Interviewer: The target is acylphosphatase from a Candidatus Woesearchaeota archaeon: MITAQIIINGLVQGVSFRYYTKKTALSLGLTGFVKNLKDGSVEIVVRGNKDNINKLINWCKKGSEQAKVENVKIKEINLIEKFNLFEIRY

The starting nanobody, numbered sequentially like the target, is: EVQLVESGGGLVEAGGSLRLSCVASGLTLSSASLAWFRQVPGQEREFVSHIFSLLSSTYYADSVKGRFTISRDNAKNAMYLQMNELKPDDTAVYYCAASEWWGLKPKIPGGYDFWGQGTQVTVSS

Predicted complex (target, then binder):
């Protein structure tokens, strides 16, 4: 079980990016959240199996159909917080 | 304060081997994006190898594939570069580099926040 923080830059807000992130994360059995940041980026905090997190990261490189992903940054983090499901946070 | 300290360089004959070490303080290497770069005077830093455990991401420059192996020891908070079948063209100052963040361009020096001072490797013909 690993927790990762993912920051996605580009044209990634207002293009259904968070909706499809949630859909993908749930299909992979991942927990955590996705949210828009004030600087126009998208933040994901995700917990689960390393291989399934990698699959989510690979999806993030393309994103939703209308998204234009310019950069992806990933950091392994330590969180005590447990997540029940994968949610969109506002 | 993060510090990276390289060691293990030296003079070796062509065909020989060296193992470089990079020991860190102030940063946990097991979860970091890590790389080796090398530099010949008057040239830009050249990518050698990269490792990031979370993505199972390991890369080598074409010039060192099959001869060099990057690894780490989490208990010692250290990264290694095993260099076999050394050639005169491998002569350079070798730098370890690290970042808490992995990015899409792990072969670019600008993606790394922390650097060691370097260790000289000299390969005689």
């Amino acid at each position: 079980m690993i927790t990762a923080q993912i920051i996605i830059n580009g044209l990634v807000q207002g293009v259904s990016f968070r909706y499809y992130t949630k859909k993908t994360a749930l299909s992979l059995g991942l927990t955590g959240f996705v949210k828009n940041l004030k600087d126009g980026s998208v933040e994901i905090v995700v917990r689960g199996n390393k291989d399934n997190i990698n699959k989510l990261i690979n999806w993030c490189k393309k994103g939703s159909e209308q998204a234009k992903v310019e950069n992806v940054k990933i950091k392994e983090i330590n969180l005590i917080e447990k997540f029940n499901l994968f949610e969109i946070r506002y | 304060e993060v510090q990276l300290v390289e060691s293990g360089g030296g003079l070796v004959e062509a065909g020989g081997s060296l193992r470089l070490s990079c020991v860190a303080s102030g940063l946990t290497l097991s979860s970091a994006s890590l790389a080796w770069f090398r530099q010949v005077p008057g040239q830009e830093r050249e990518f050698v190898s990269h490792i990031f455990s979370l993505l199972s991401s390991t890369y080598y420059a074409d010039s060192v594939k099959g001869r060099f192996t990057i690894s780490r020891d989490n208990a010692k908070n250290a990264m290694y570069l095993q260099m076999n079948e050394l050639k005169p063209d491998d002569t350079a100052v070798y730098y370890c580099a690290a970042s808490e963040w992995w990015g899409l361009k792990p072969k670019i020096p600008g993606g790394y926040d922390f650097w060691g001072q370097g260790t000289q490797v000299t390969v005689s013909s």

Designer: All structures and binding effects here are computed predictions, not measurements.

Interviewer: Is E100D+G103D+K105R a predicted improvement over the starting design?

Designer: Yes, an improvement, and it becomes the current lead. In CDR3, D100 keeps the salt bridge to target K75, D103 adds packing against target K73, and R105 makes no lasting contact. Binder L104 gains a backbone hydrogen bond to target N71. No single mutation can take the credit.

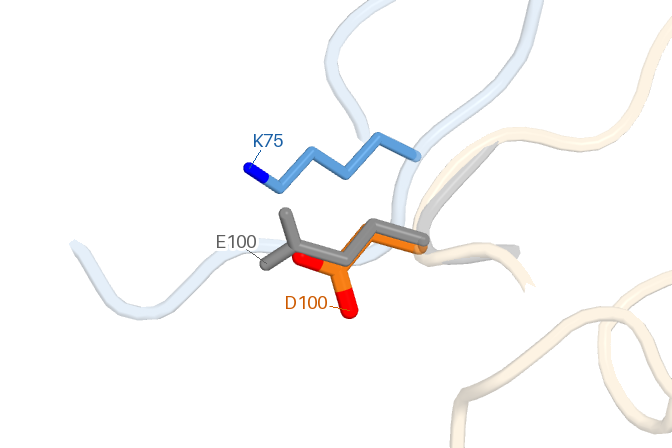
E100D beside target K75, with the old side chain gray, the new one orange and target residues blue. Throughout, dashed lines are the polar contacts of just the one model drawn; the text goes by what most predictions agree on, which may be fewer bonds.

Interviewer: F52L+S53N+L104Y would impair predicted recognition. True?

Designer: True, severely. Binder F52 and S53, in CDR2, normally contact target I74 and K50, while L104 lies against target K61, N71 and V72. The mutant cannot be placed reliably, so its contacts offer no explanation.

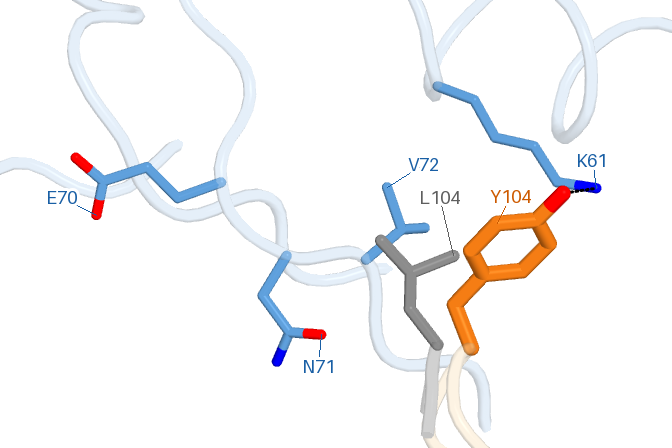
L104Y with target K61, N71 and V72.

Interviewer: If I introduce L54I+D100E+P106F, does predicted binding go down?

Designer: No, it goes up, making this the current lead. I54 keeps its contacts with target I2 and N54 and also reaches E76. E100 retains the salt bridge, and F106 has no stable contact. Binder S53 and D103 gain hydrogen bonds to target E76 and N71, though L55 and L104 lose some packing.

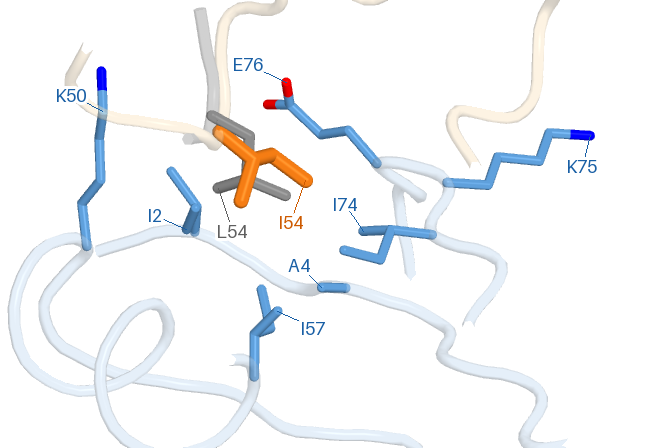
L54I among target I2, I74 and E76.

Interviewer: Is S31T+L55Y+L104V bad news for modelled binding?

Designer: Yes, binding suffers. T31, in CDR1, still rests on target E76. Y55 gains packing and hydrogen bonds to target N58 and K61, but V104 and D103 lose their hold on target N71. Extra contacts in one loop may not repay losses in another.

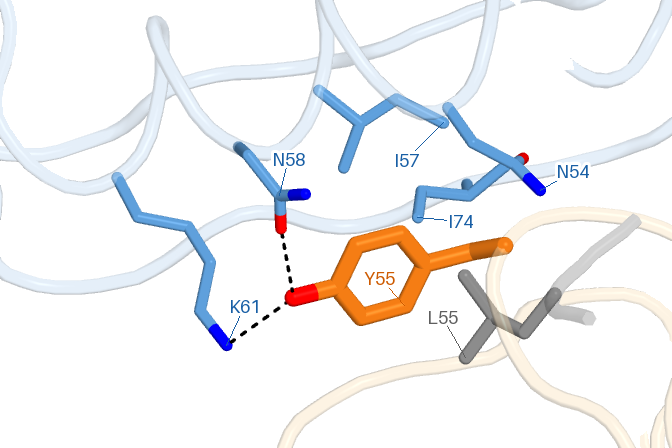
L55Y with target I57, N58, K61 and I74.

Interviewer: Does E100D+D103L+L104Y tend to improve or spoil predicted binding?

Designer: It spoils it badly. Y104 finds target K61 and the V72 backbone, but the hydrogen bonds to target N71 disappear, as does the salt bridge to K75. Aspartate made that bridge earlier, so its shorter reach may matter only in some surroundings.

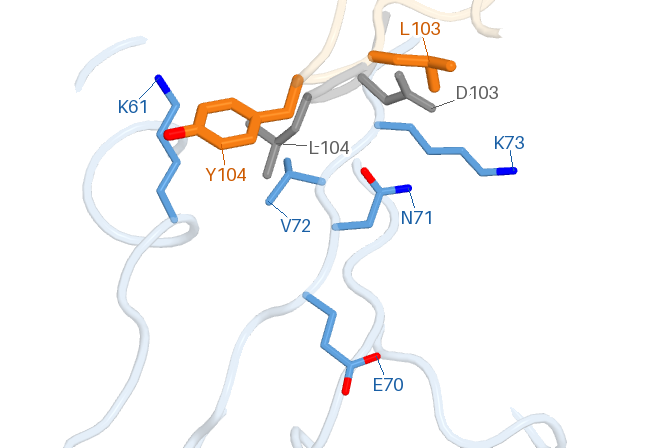
L104Y and D103L near target K61, N71, V72 and K73.

Interviewer: Is F52K+L55N+D103Y predicted to beat the current lead?

Designer: No, it's a large step backward. K52 trades packing on target I74 for a hydrogen bond to target N54, N55 hardly engages, and Y103 keeps only target K73. Binder S53 and I54 lose their hydrogen bonds, suggesting that these polar replacements unsettle CDR2.

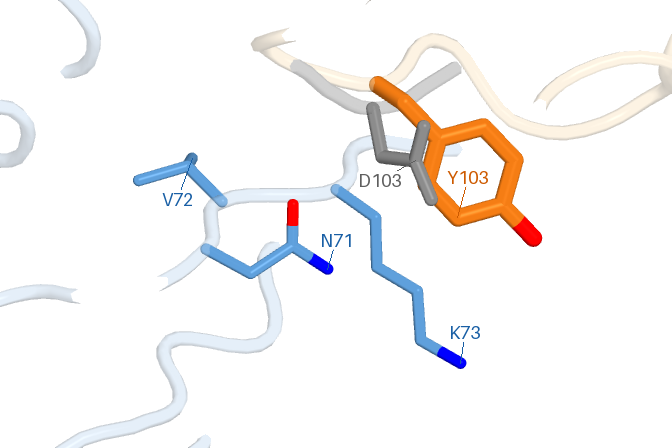
D103Y beside target N71, V72 and K73.

Interviewer: F52Y+W101Y+L104I would weaken recognition in the model. True?

Designer: True, greatly. Y52 and I104 hydrogen-bond to the target backbone, but Y101 keeps only target Q5 and K75, whereas tryptophan also covers I7, K73 and I74. Losing that broad ring is a plausible cause, though binder S53 and D103 lose hydrogen bonds too.

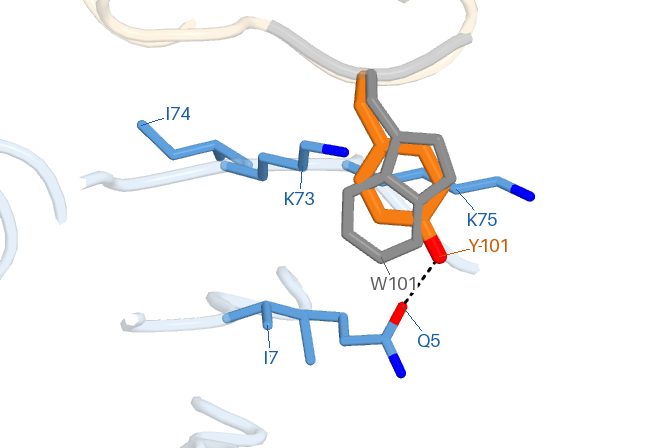
W101Y over target Q5, I7, K73, I74 and K75.

Interviewer: With S53T+L55R+L104I, does computed binding fall?

Designer: Yes, it drops. R55 hydrogen-bonds to target N54 and N58 but brings its positive charge near target K61, which may repel it. T53 loses the bond to target E76, and I104 only grazes target N71.

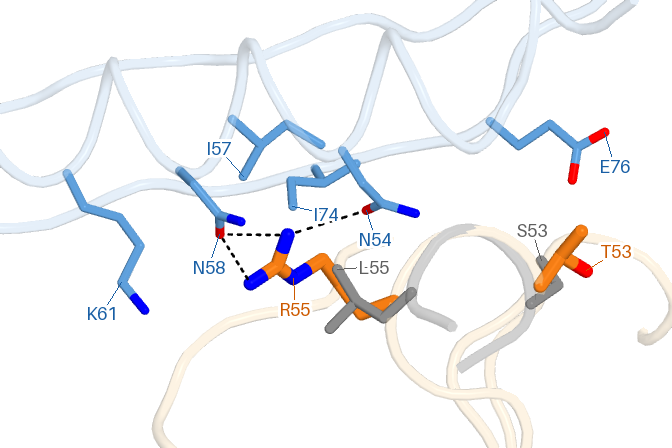
L55R and S53T with target N54, N58, K61 and E76.

Interviewer: Is W102Y bad news for predicted binding?

Designer: Yes, binding suffers. Tyrosine keeps the backbone hydrogen bond and packing with target I74, while neighboring D103 loses target N71. The larger tryptophan may seat the loop better, but the contacts leave the cause unclear.

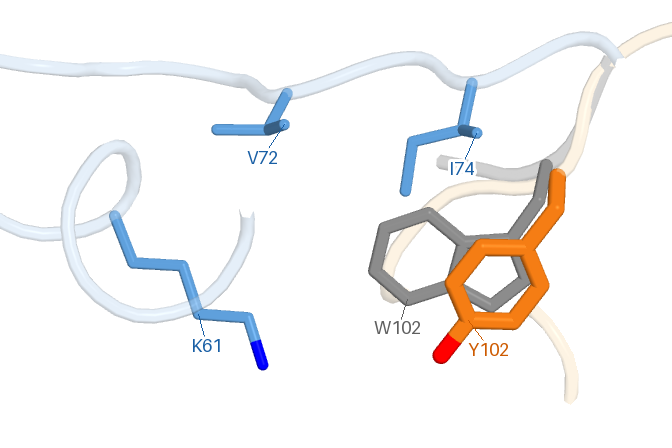
W102Y with target K61, V72 and I74.

Interviewer: Should F52L+I54L+E100D improve or spoil modelled binding?

Designer: It tends to spoil it. L52 lets go of target I74, L54 picks up I74 but loses target E76 and N54, and D100 loses the salt bridge. Leucine may lack the reach of the ring at 52.

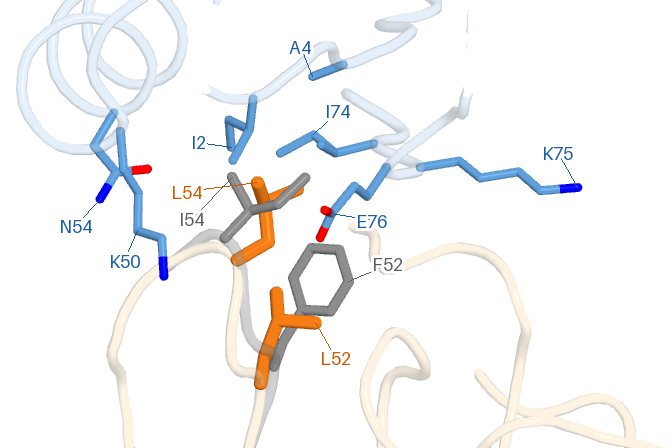
I54L and F52L near target I2, N54, I74 and E76.

Interviewer: Is S31T alone a predicted improvement?

Designer: No, it's on par, so the lead keeps serine. Both residues rest against target E76. The earlier setback with S31T therefore probably came from its companion mutations.

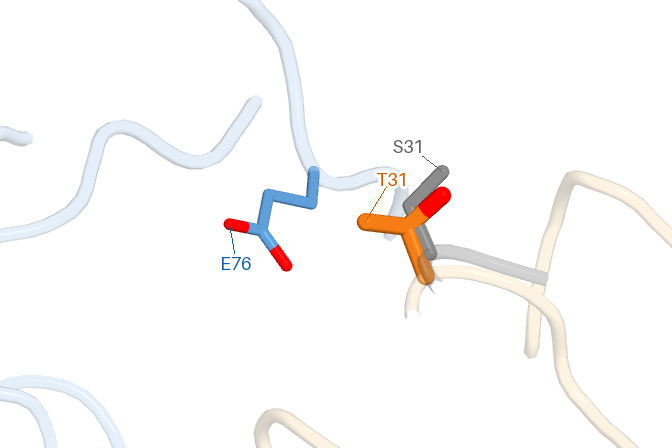
S31T beside target E76.

Interviewer: S53T+L55I+E100A would impair computed recognition. True?

Designer: True, it would. I55 packs against target N54, I57 and I74, but T53 loses its bond to target E76, and alanine, short and uncharged, cannot pair with target K75.

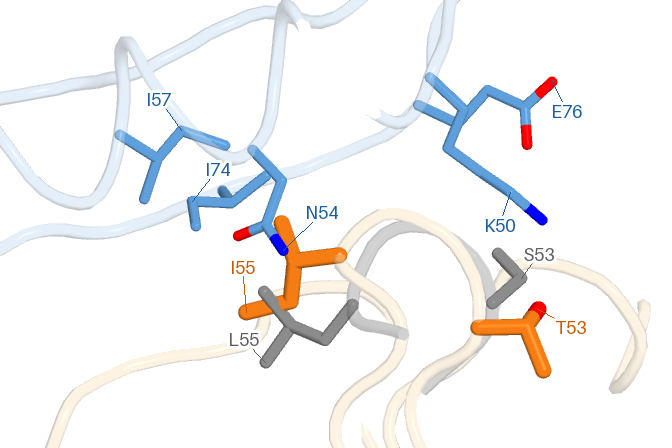
L55I and S53T among target K50, N54, I57, I74 and E76.

Interviewer: If I introduce S56R+E100R+W101I, does predicted binding go down?

Designer: Yes, it drops. R56 gains a salt bridge to target D51, but R100 forfeits the one to K75, and I101 covers only target K73 and K75. The new charge pair apparently cannot offset those losses.

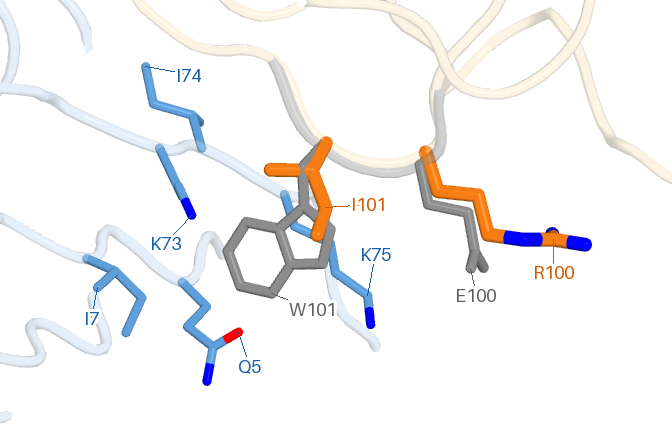
W101I and E100R with target Q5, I7, K73 and K75.

Interviewer: Is D103Y by itself bad news in the model?

Designer: No, it's neutral, and aspartate stays. Tyrosine loses target N71 but still packs on K73, while the backbone bond of binder L104 shifts from target N71 to V72. This points to the CDR2 mutations as the trouble in F52K+L55N+D103Y.

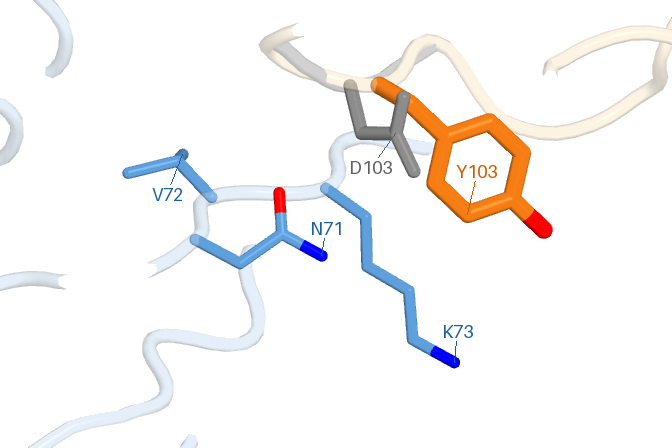
D103Y near target N71, V72 and K73.

Interviewer: Does F52E+S53G+R105K help or spoil predicted binding?

Designer: It spoils it severely. E52 and G53 disengage, and binder I54 loses target I2 and N54, although K105 now touches target N71. A carboxylate is a poor partner for the hydrophobic target I74, and glycine may loosen the loop.

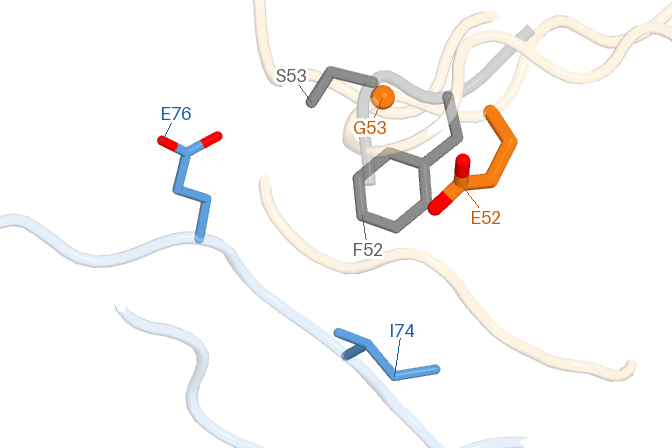
S53G and F52E near target I74 and E76.

Interviewer: Is L104S a predicted improvement over the current lead?

Designer: Yes, and it takes over as lead. Leucine contacted only target N71. Serine hydrogen-bonds to N71 and, through both its hydroxyl and its backbone, to the backbone of target V72. Its small size probably lets the loop settle against that strand. Binder L55 also regains target I57 and I74, though S53 loses its bond to E76.

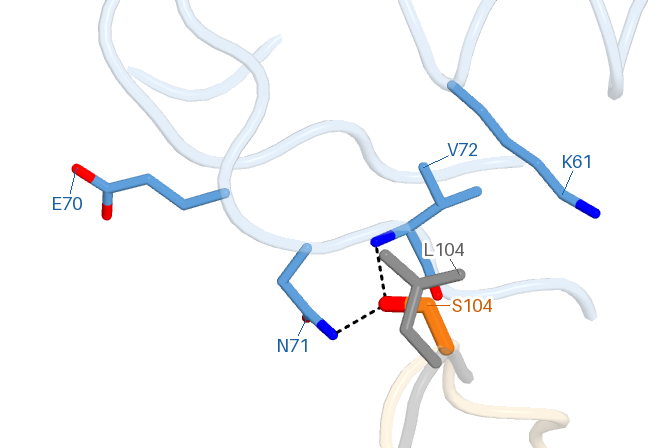
L104S with target K61, N71 and V72.

Interviewer: F52T+L55F+D103E would impair modelled recognition. True?

Designer: True, sharply. E103 preserves aspartate's contacts, but T52 and F55 both lose target I74, and F55 also loses the backbone bond to target N54. Uncovering that isoleucine is a likely cost.

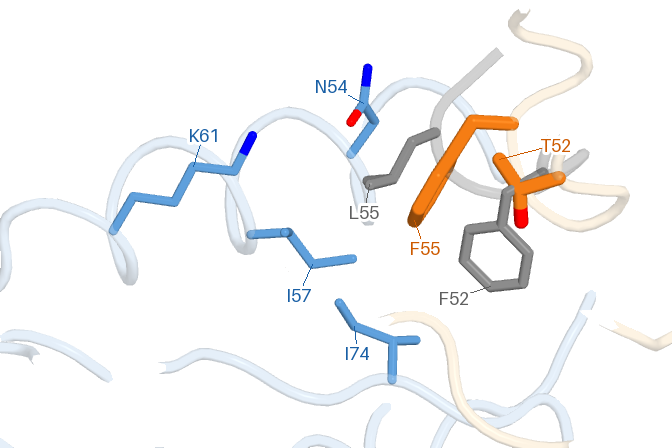
L55F and F52T with target N54, I57 and I74.

Interviewer: With S104V, does predicted binding go down?

Designer: Yes, it drops. Valine has no hydroxyl and merely brushes target N71 and V72, so serine's hydrogen bonds vanish. Binder W102 loses V72 as well. This supports a need for polarity here, beyond modest size.

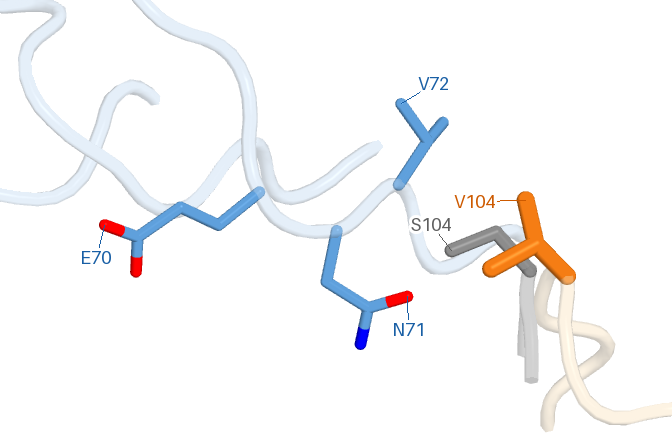
S104V beside target E70, N71 and V72.

Interviewer: Which design comes out best?

Designer: The L104S mutant, with a confidently modelled interface and far better predicted binding than the start. It carries L54I+G103D+L104S+K105R+P106F: EVQLVESGGGLVEAGGSLRLSCVASGLTLSSASLAWFRQVPGQEREFVSHIFSILSSTYYADSVKGRFTISRDNAKNAMYLQMNELKPDDTAVYYCAASEWWDSRFKIPGGYDFWGQGTQVTVSS

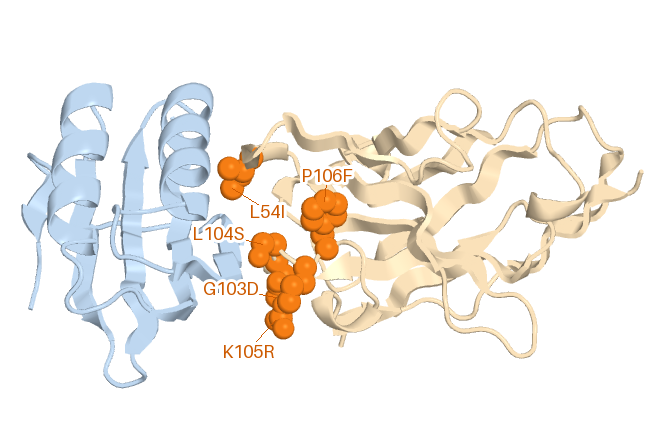
The final complex, with the target pale blue, the binder pale orange and side chains that differ from the start as orange spheres.

Interviewer: What does this target want from a binder?

Designer: The predictions favor a CDR3 lying along the target strand from N71 to K75. That means an acidic residue at 100 for target K75, a broad tryptophan at 101, another at 102 against target V72 and I74, and a small hydrogen-bonding serine at 104. Binder positions 31 and 103 tolerate some change.

In CDR2, they favor F52, I54 and L55 covering the target's hydrophobic I74, I2 and I57, with the S53 backbone bonded to target K50. Every mutant that replaces F52 fares worse, though always alongside other mutations.

They argue against shrinking the tryptophans, hydrophobic side chains at 104, losing the acid at 100, and probably positive charge near target K61. New contacts seem to help little when existing anchors are lost.